The starting design is a 77-residue helical minibinder set against a retrotransposon gag domain-containing protein from Pentapetalae, possibly just one domain of that protein.

Target: MLNITKLEFVALDISGDNYLSWIFDAEIHLDAKNLGETIKEKNEASSHDHARAMIFLRHHLHEGLKSEYLTVKNPFELWANLKERFNHQKTVILPNAHYAWMHLRLQDFKSVREYNSSLFKIVSQLKLHGETITK

Starting binder: SSEKEKRDILLFFLFMAIKEERPDIIEQLYNAVDESLKREALSFLARAFHFMSESPNSSISAAFRRELMRLVERFAQ

The predicted pose of the binder on its target:
Amino acid sequence: MLNITKLEFVALDISGDNYLSWIFDAEIHLDAKNLGETIKEKNEASSHDHARAMIFLRHHLHEGLKSEYLTVKNPFELWANLKERFNHQKTVILPNAHYAWMHLRLQDFKSVREYNSSLFKIVSQLKLHGETITK
Amino acid sequence: SSEKEKRDILLFFLFMAIKEERPDIIEQLYNAVDESLKREALSFLARAFHFMSESPNSSISAAFRRELMRLVERFAQ
Repeated sequence: MLNITKLEFVALDISGDNYLSWIFDAEIHLDAKNLGETIKEKNEASSHDHARAMIFLRHHLHEGLKSEYLTVKNPFELWANLKERFNHQKTVILPNAHYAWMHLRLQDFKSVREYNSSLFKIVSQLKLHGETITK
Repeated sequence: SSEKEKRDILLFFLFMAIKEERPDIIEQLYNAVDESLKREALSFLARAFHFMSESPNSSISAAFRRELMRLVERFAQ
């Protein structure tokens, strides 16, 4: 059984090593609070919701990141600035993964083996050039 | 780098499956990956469930939250 203290939403590291994981955790948490609109451009979320989302996001940043973005005004601006800073990988991982997700949903896999094979094929097809995926 | 990419892709698929409330896909993804990725998946799913359970106004359905709980409990065995 997982230790409850290890279920904590980990703050975004100053290196950005956990950026994608942090993004997924943050989106789930914001959606659960009905704050998912606050990080979208030109959203119609209330000032109250913007403040709630901003407090939440800043709480989950490394202290150095908090300081660097101290003057940022709203959740979308913060979200976009973090993306610009940390989404420096010019890979096709997320677009290819999205395409693969749609394909996976359209197939009714009949066994764990078929699903496992399809998942590893997807991972292999989405890997960056120059590395071999091992089974 | 390669293991980080596999983890990121797995978490993306789990994230999408949560958003579309597809416990069948979550179970199939979990069963399909090796032990290291199983640990990453379980950690992510447990965090997602824990936070949903503490938020009274979650947009995720109660039915899906119950299914996610059952999956997390089973995977943690």

All structures here are computed, and every change in binding is a prediction that no measurement has confirmed.

Binder helix 1 lies across the target's helices, with Phe12, Phe13 and Phe15 against a hydrophobic surface that includes target Phe24, Ile28, Ala97, Trp101 and Ile122. Binder Glu20 forms a salt bridge with target Arg105, and helix 2 reaches target Tyr115 and Leu119. From helix 3, binder Phe44 covers target Phe24, Asp25 and Ile28, while binder Arg47 pairs with that aspartate. The following loop rests by target Ala32 and Asn34. Each trial makes its swaps on the incumbent, the best design so far.

## Trial 1: A48S+S59P

Within the binder, A48S+S59P increases predicted affinity for the target. In helix 3, Ser48 touches target Ile28 just as alanine did. In the loop, Ser59 only grazed target Asp31 and Asn34, whereas Pro59 sits against both and Ala32. Binder Ile18 also gains contact with target Ile28. Proline may steady the loop while adding contact surface, though the swaps are not tested separately. Both carry forward into the new incumbent.

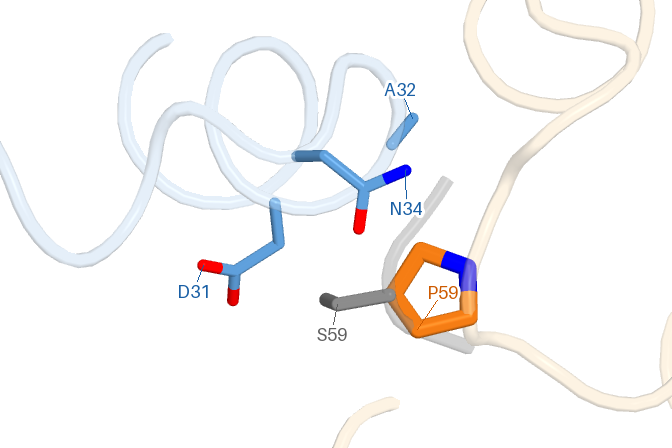
S59P beside target Asp31, Ala32 and Asn34, with the old side chain gray, the new one orange and target residues blue. Dashes in these pictures mark polar contacts in a single prediction; some don't hold up in repeat predictions, and the text doesn't count them.

## Trial 2: L11I+A76K

Swapping in L11I+A76K is expected to leave a much weaker binder. In helix 1, Leu11 touched target Ser21 and Phe24, but Ile11 keeps only Phe24. In helix 4, Lys76 loses alanine's contact with target Leu2. Binder Ile9 also leaves target Ile93, and helix 3 contacts shuffle. Isoleucine branches close to the backbone and may fit this spot poorly, but either swap could be responsible.

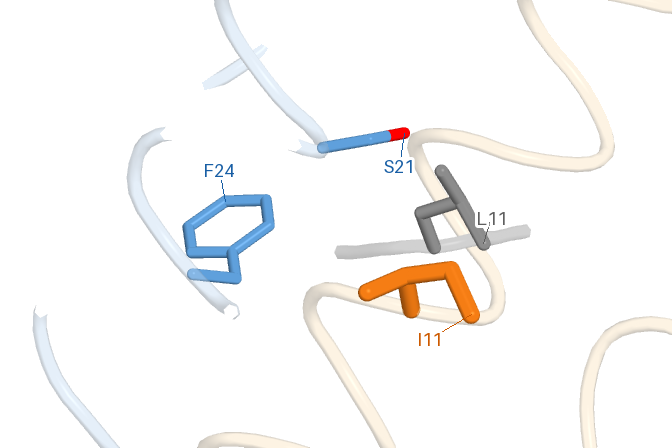
L11I with target Ser21 and Phe24.

## Trial 3: S2E+N57G

Per the model, binding after S2E+N57G moves neither up nor down relative to the incumbent. Near the binder's N-terminus, Glu2 forms a salt bridge with target Lys127, where serine only brushed Gly130. In the loop, Gly57 makes a backbone hydrogen bond to target Asn34, where asparagine had no stable contact. Such peripheral polar contacts probably compete with water and add little. Neither swap is kept.

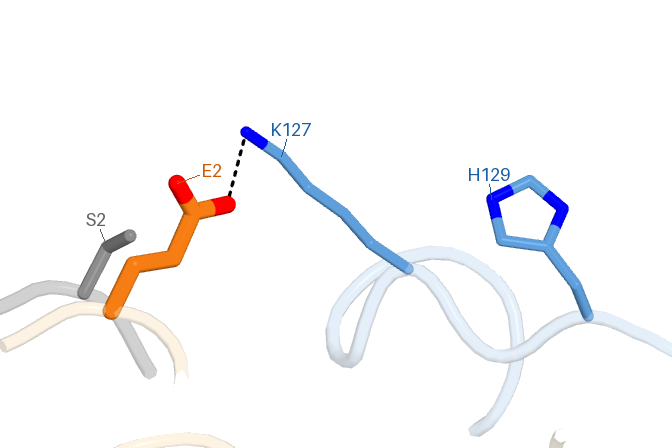
S2E with target Lys127 and His129.

## Trial 4: D8N+F44L

The model says D8N+F44L greatly weakens the interface. Binder Asp8 lay against target Leu20, and binder Phe44 spanned target Phe24, Asp25 and Ile28. The variant cannot be placed reliably, so there are no new contacts to read. Losing the broad aromatic ring is a plausible cause, as is losing the charge in helix 1.

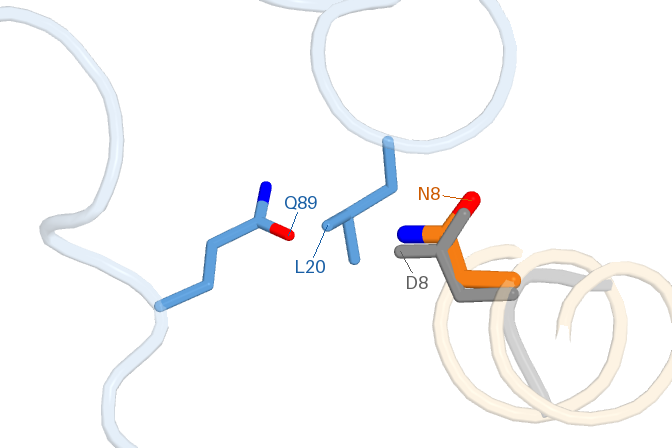
D8N near target Leu20 and Gln89, with the variant laid onto the incumbent's pose.

## Trial 5: F15I+D24N

From what the model says, F15I+D24N likely diminishes binding. Binder Phe15 reached target Phe24, Glu27 and Ile28, while the smaller Ile15 reaches only Phe24. Binder Leu11 and Phe12 lose their hold on that target ring too. In helix 2, Asn24 hydrogen bonds to target Tyr115, which aspartate hardly reached, and binder Arg7 pairs with target Asp17. These polar gains apparently cannot pay for the looser hydrophobic packing.

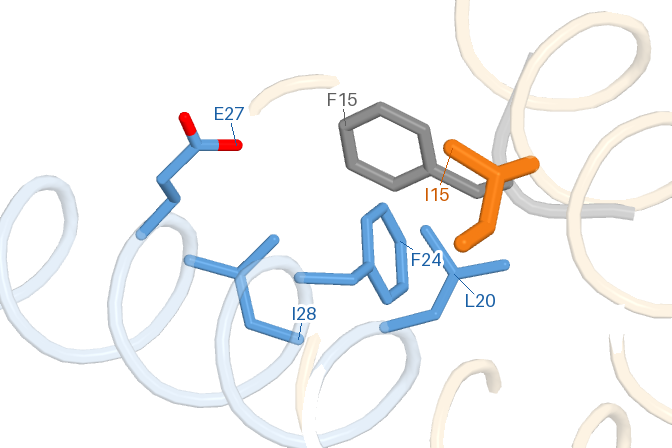
F15I among target Leu20, Phe24, Glu27 and Ile28.

## Trial 6: S2N+F13I

The S2N+F13I change decreases the binder's predicted affinity. Asn2 finds no lasting partner, but serine had little to lose there. In helix 1, Phe13 contacted target Ala97, Trp101 and Ile122, and Ile13 retains only Trp101. An underfilled hydrophobic pocket is the likelier explanation.

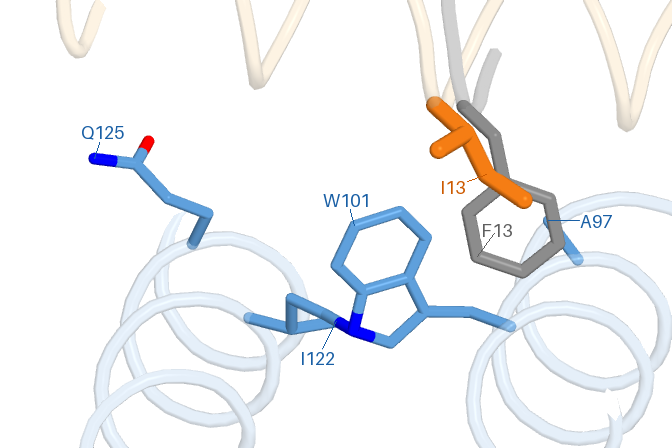
F13I with target Ala97, Trp101, Ile122 and Gln125.

## Trial 7: F51Y+P59S

Swapping in F51Y+P59S should leave an about equally good binder, by prediction. In helix 3, Tyr51 keeps phenylalanine's contacts with target Phe9 and His29, adds Ile28 and hydrogen bonds to Asp25. Returning binder position 59 to serine gives up proline's snug fit against target Asp31, Ala32 and Asn34. A gain and a loss may cancel, or both may be small. The incumbent stays.

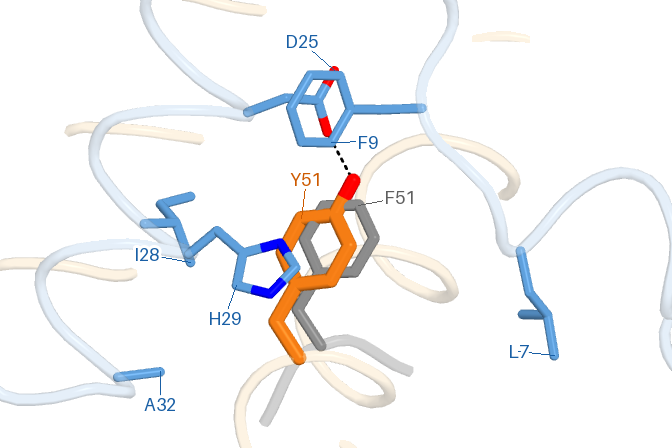
F51Y with target Leu7, Phe9, Asp25, Ile28, His29 and Ala32.

## Trial 8: R22I+R47N

Per the model, binding after R22I+R47N moves sharply downward. Binder Arg22, in a loop, only skimmed target Tyr115, whereas binder Arg47 lay against target Leu7 and paired with Asp25. The variant has no dependable placement. Asparagine is too short to mimic arginine and has no charge, which makes position 47 the stronger suspect without clearing position 22.

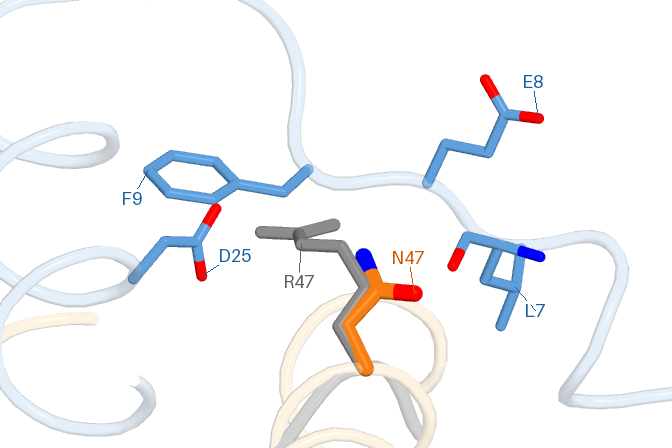
R47N near target Leu7, Glu8, Phe9 and Asp25, with the variant overlaid on the incumbent's pose.

## Trial 9: F44R+H50F

The model says F44R+H50F severely weakens the interface. Binder Arg44 hydrogen bonds to target Ser21 and pairs with Asp25, but abandons phenylalanine's packing on target Phe24 and Ile28. Further along helix 3, Phe50 loses histidine's faint contact with target Ile4 and Leu7. The binder shifts, pulling its Ile18 off target Ile28 and its Ser58 off target Ala32. A salt bridge seems a poor trade for covering this hydrophobic patch.

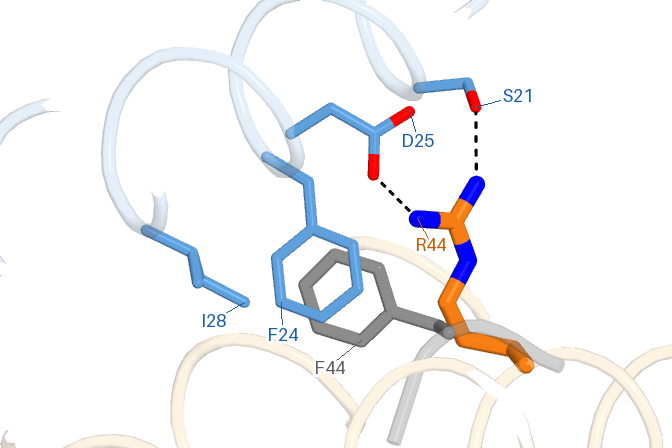
F44R with target Ser21, Phe24, Asp25 and Ile28.

## Trial 10: K19Y+P59L

From what the model says, K19Y+P59L likely diminishes binding a great deal. In helix 1, Tyr19 replaces lysine's salt bridge to target Asp31 with a hydrogen bond and leans on target Ile28, which binder Ile18 no longer touches. Binder Leu59 keeps only target Asp31, and its neighbor Ser58 leaves target Ala32. Losing a positive charge beside an acidic patch and loosening the loop could both contribute.

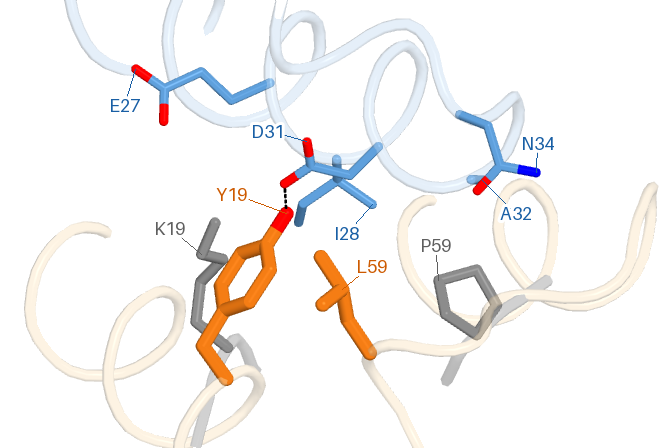
K19Y and P59L with target Glu27, Ile28, Asp31, Ala32 and Asn34.

## Trial 11: S2D+F13I

Within the binder, S2D+F13I lowers the computed affinity. Asp2 gains a contact with target His129, while Ile13 again holds Trp101 and misses Ala97 and Ile122. The same decline with two different residues at binder position 2 points to F13I as the cause.

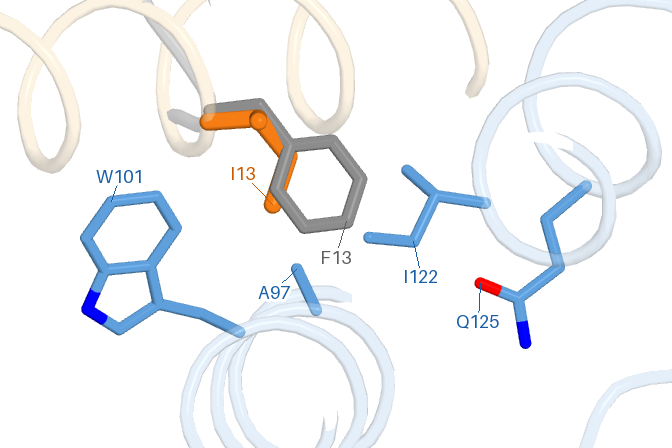
F13I beside target Ala97, Trp101, Ile122 and Gln125.

## Trial 12: A17M+S48F

Swapping in A17M+S48F is predicted to leave a far weaker binder. Binder Ala17 sat at the edge of target Trp101, and binder Ser48 directly against target Ile28. No trustworthy pose emerges for the variant. Both swaps put bulk where a small residue faced the target, so crowding is a reasonable guess.

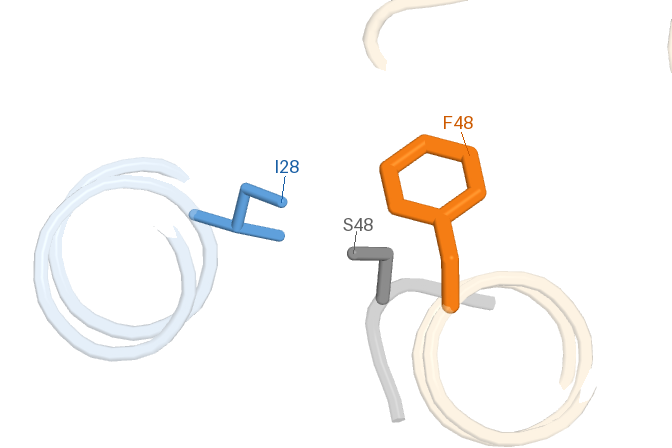
S48F near target Ile28, with the variant superimposed on the incumbent's pose.

## Trial 13: S2E+F51V

Per the model, binding after S2E+F51V moves upward. Binder Val51 gives up phenylalanine's contact with target Phe9, keeps His29 and adds Ala32 and Lys33. Elsewhere, binder Arg22 gains a salt bridge to target Asp108, while binder Ser55 leaves target Ala32. Glu2 has no steady partner here and brought no net gain in trial 3, so valine is the likelier contributor, perhaps by letting helix 3 settle against the target. Both swaps join the incumbent.

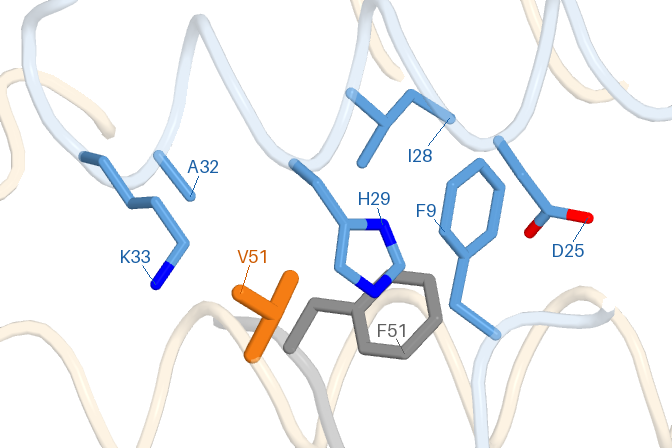
F51V with target Phe9, Asp25, Ile28, His29, Ala32 and Lys33.

## Trial 14: Q28N+L37F

The model says Q28N+L37F leaves the interface about as strong as before. In helix 2, Gln28 hydrogen bonded to target Tyr115 and rested on Leu119, while the shorter Asn28 only grazes Asn116 and Leu119. Binder position 37 makes no steady contact with either side chain, and binder Leu10 slips off target Leu126. These contacts appear dispensable, but the incumbent stands.

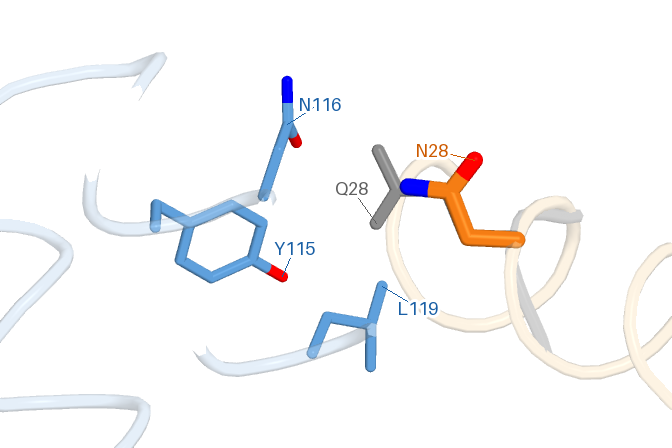
Q28N with target Tyr115, Asn116 and Leu119.

## Trial 15: F13L+A32N

From what the model says, F13L+A32N likely has no real effect on binding. Binder Leu13 keeps target Ala100 and Trp101 and trades Ala97 and Ile122 for Leu104. In helix 2, Asn32 gives up alanine's contact with target Val123, and binder Ile9 and Leu10 also lose contacts. Leucine branches farther from the backbone than isoleucine, which may let it fill this pocket adequately. Neither swap is adopted.

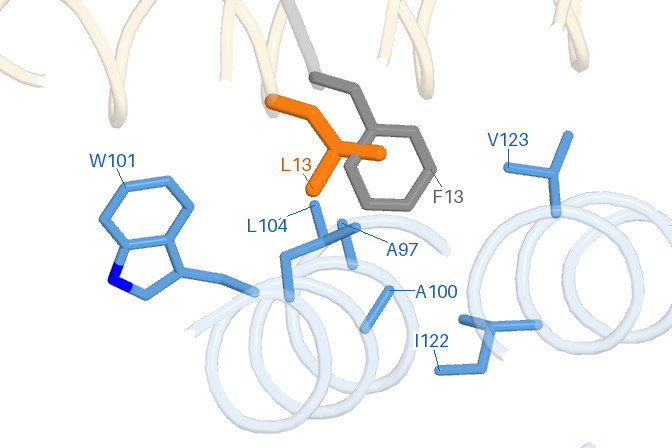
F13L among target Ala97, Ala100, Trp101, Leu104, Ile122 and Val123.

## Trial 16: D8P+K19I

The D8P+K19I change greatly decreases the binder's modelled affinity. Binder Asp8 touched target Leu20, and in this incumbent binder Lys19 pairs with target Glu27. The variant's position is too uncertain to show contacts. Proline probably disrupts helix 1, and isoleucine cannot form the salt bridge, so either could be costly.

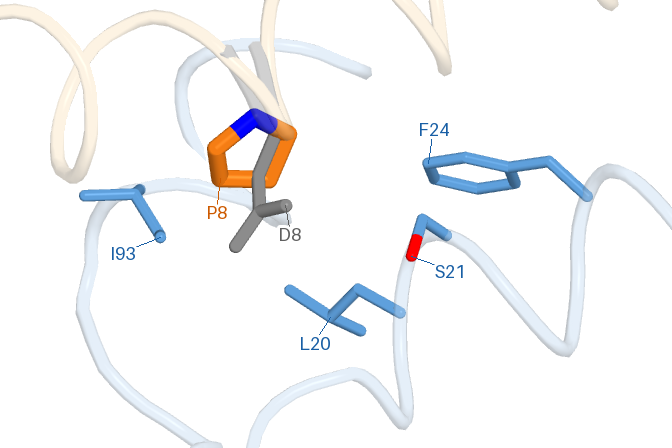
D8P near target Leu20, Ser21, Phe24 and Ile93, with the variant laid onto the incumbent's pose.

## Trial 17: L11K+I25F

Swapping in L11K+I25F is expected to leave an equally good binder. Lys11 preserves leucine's packing on target Ser21 and Phe24, adding a hydrogen bond to Ser21 and a salt bridge to Asp25. In helix 2, Phe25 extends isoleucine's contact with target Trp101 to Leu104 and Leu119. Binder Leu10 loses target Leu126 and binder Arg22 loses target Asp108, which may offset the gains, though the contacts alone do not settle it. The incumbent is unchanged.

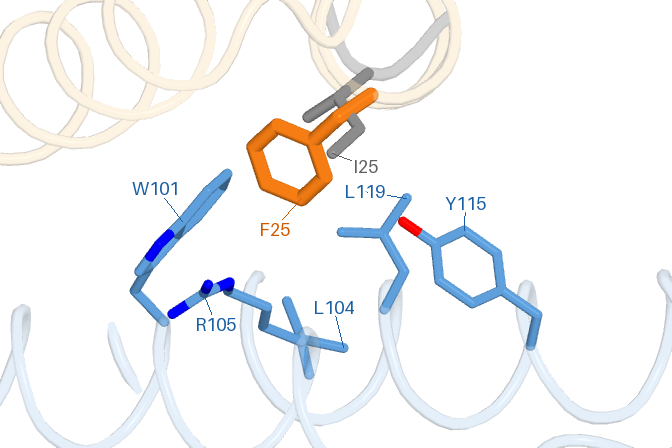
I25F with target Trp101, Leu104, Arg105, Tyr115 and Leu119.

## The overall best

The best design comes from trial 13 and carries S2E+A48S+F51V+S59P. It is predicted to bind far better than the start, with a confidently modelled interface.

Final binder: SEEKEKRDILLFFLFMAIKEERPDIIEQLYNAVDESLKREALSFLARSFHVMSESPNSPISAAFRRELMRLVERFAQ

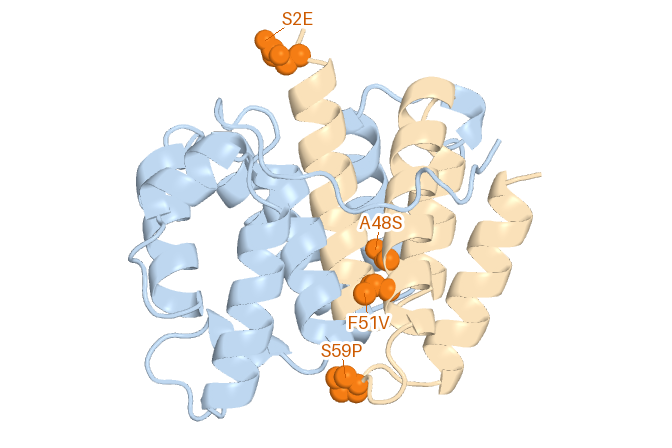
The final complex, with the target pale blue, the binder pale orange and the side chains that differ from the start as orange spheres.

## What this target wants

The predictions favor broad hydrophobic cover of target Phe24 and Ile28, supplied by binder Phe15 and Phe44. They also favor phenylalanine or leucine at binder position 13, against target Trp101. Binder Phe12, Met16 and Glu20 sit in the same interface but were never varied.

Around that core, the favored binder keeps Arg47 facing target Asp25, Lys19 facing target Glu27 and Asp31, and Asp8 by target Leu20. Position 11 appears to accept leucine or lysine, both of which reach target Ser21. Small residues seem to suit binder positions 17 and 48, while Val51 and Pro59 fit near target Ala32. Since all swaps came in pairs, these assignments remain inferences.

The predictions argue against isoleucine at binder positions 11, 13 and 15, proline within helix 1, bulk at the tight spots, and trading aromatic packing for polar contacts. Extra hydrogen bonds or salt bridges at the rim bring no clear predicted benefit.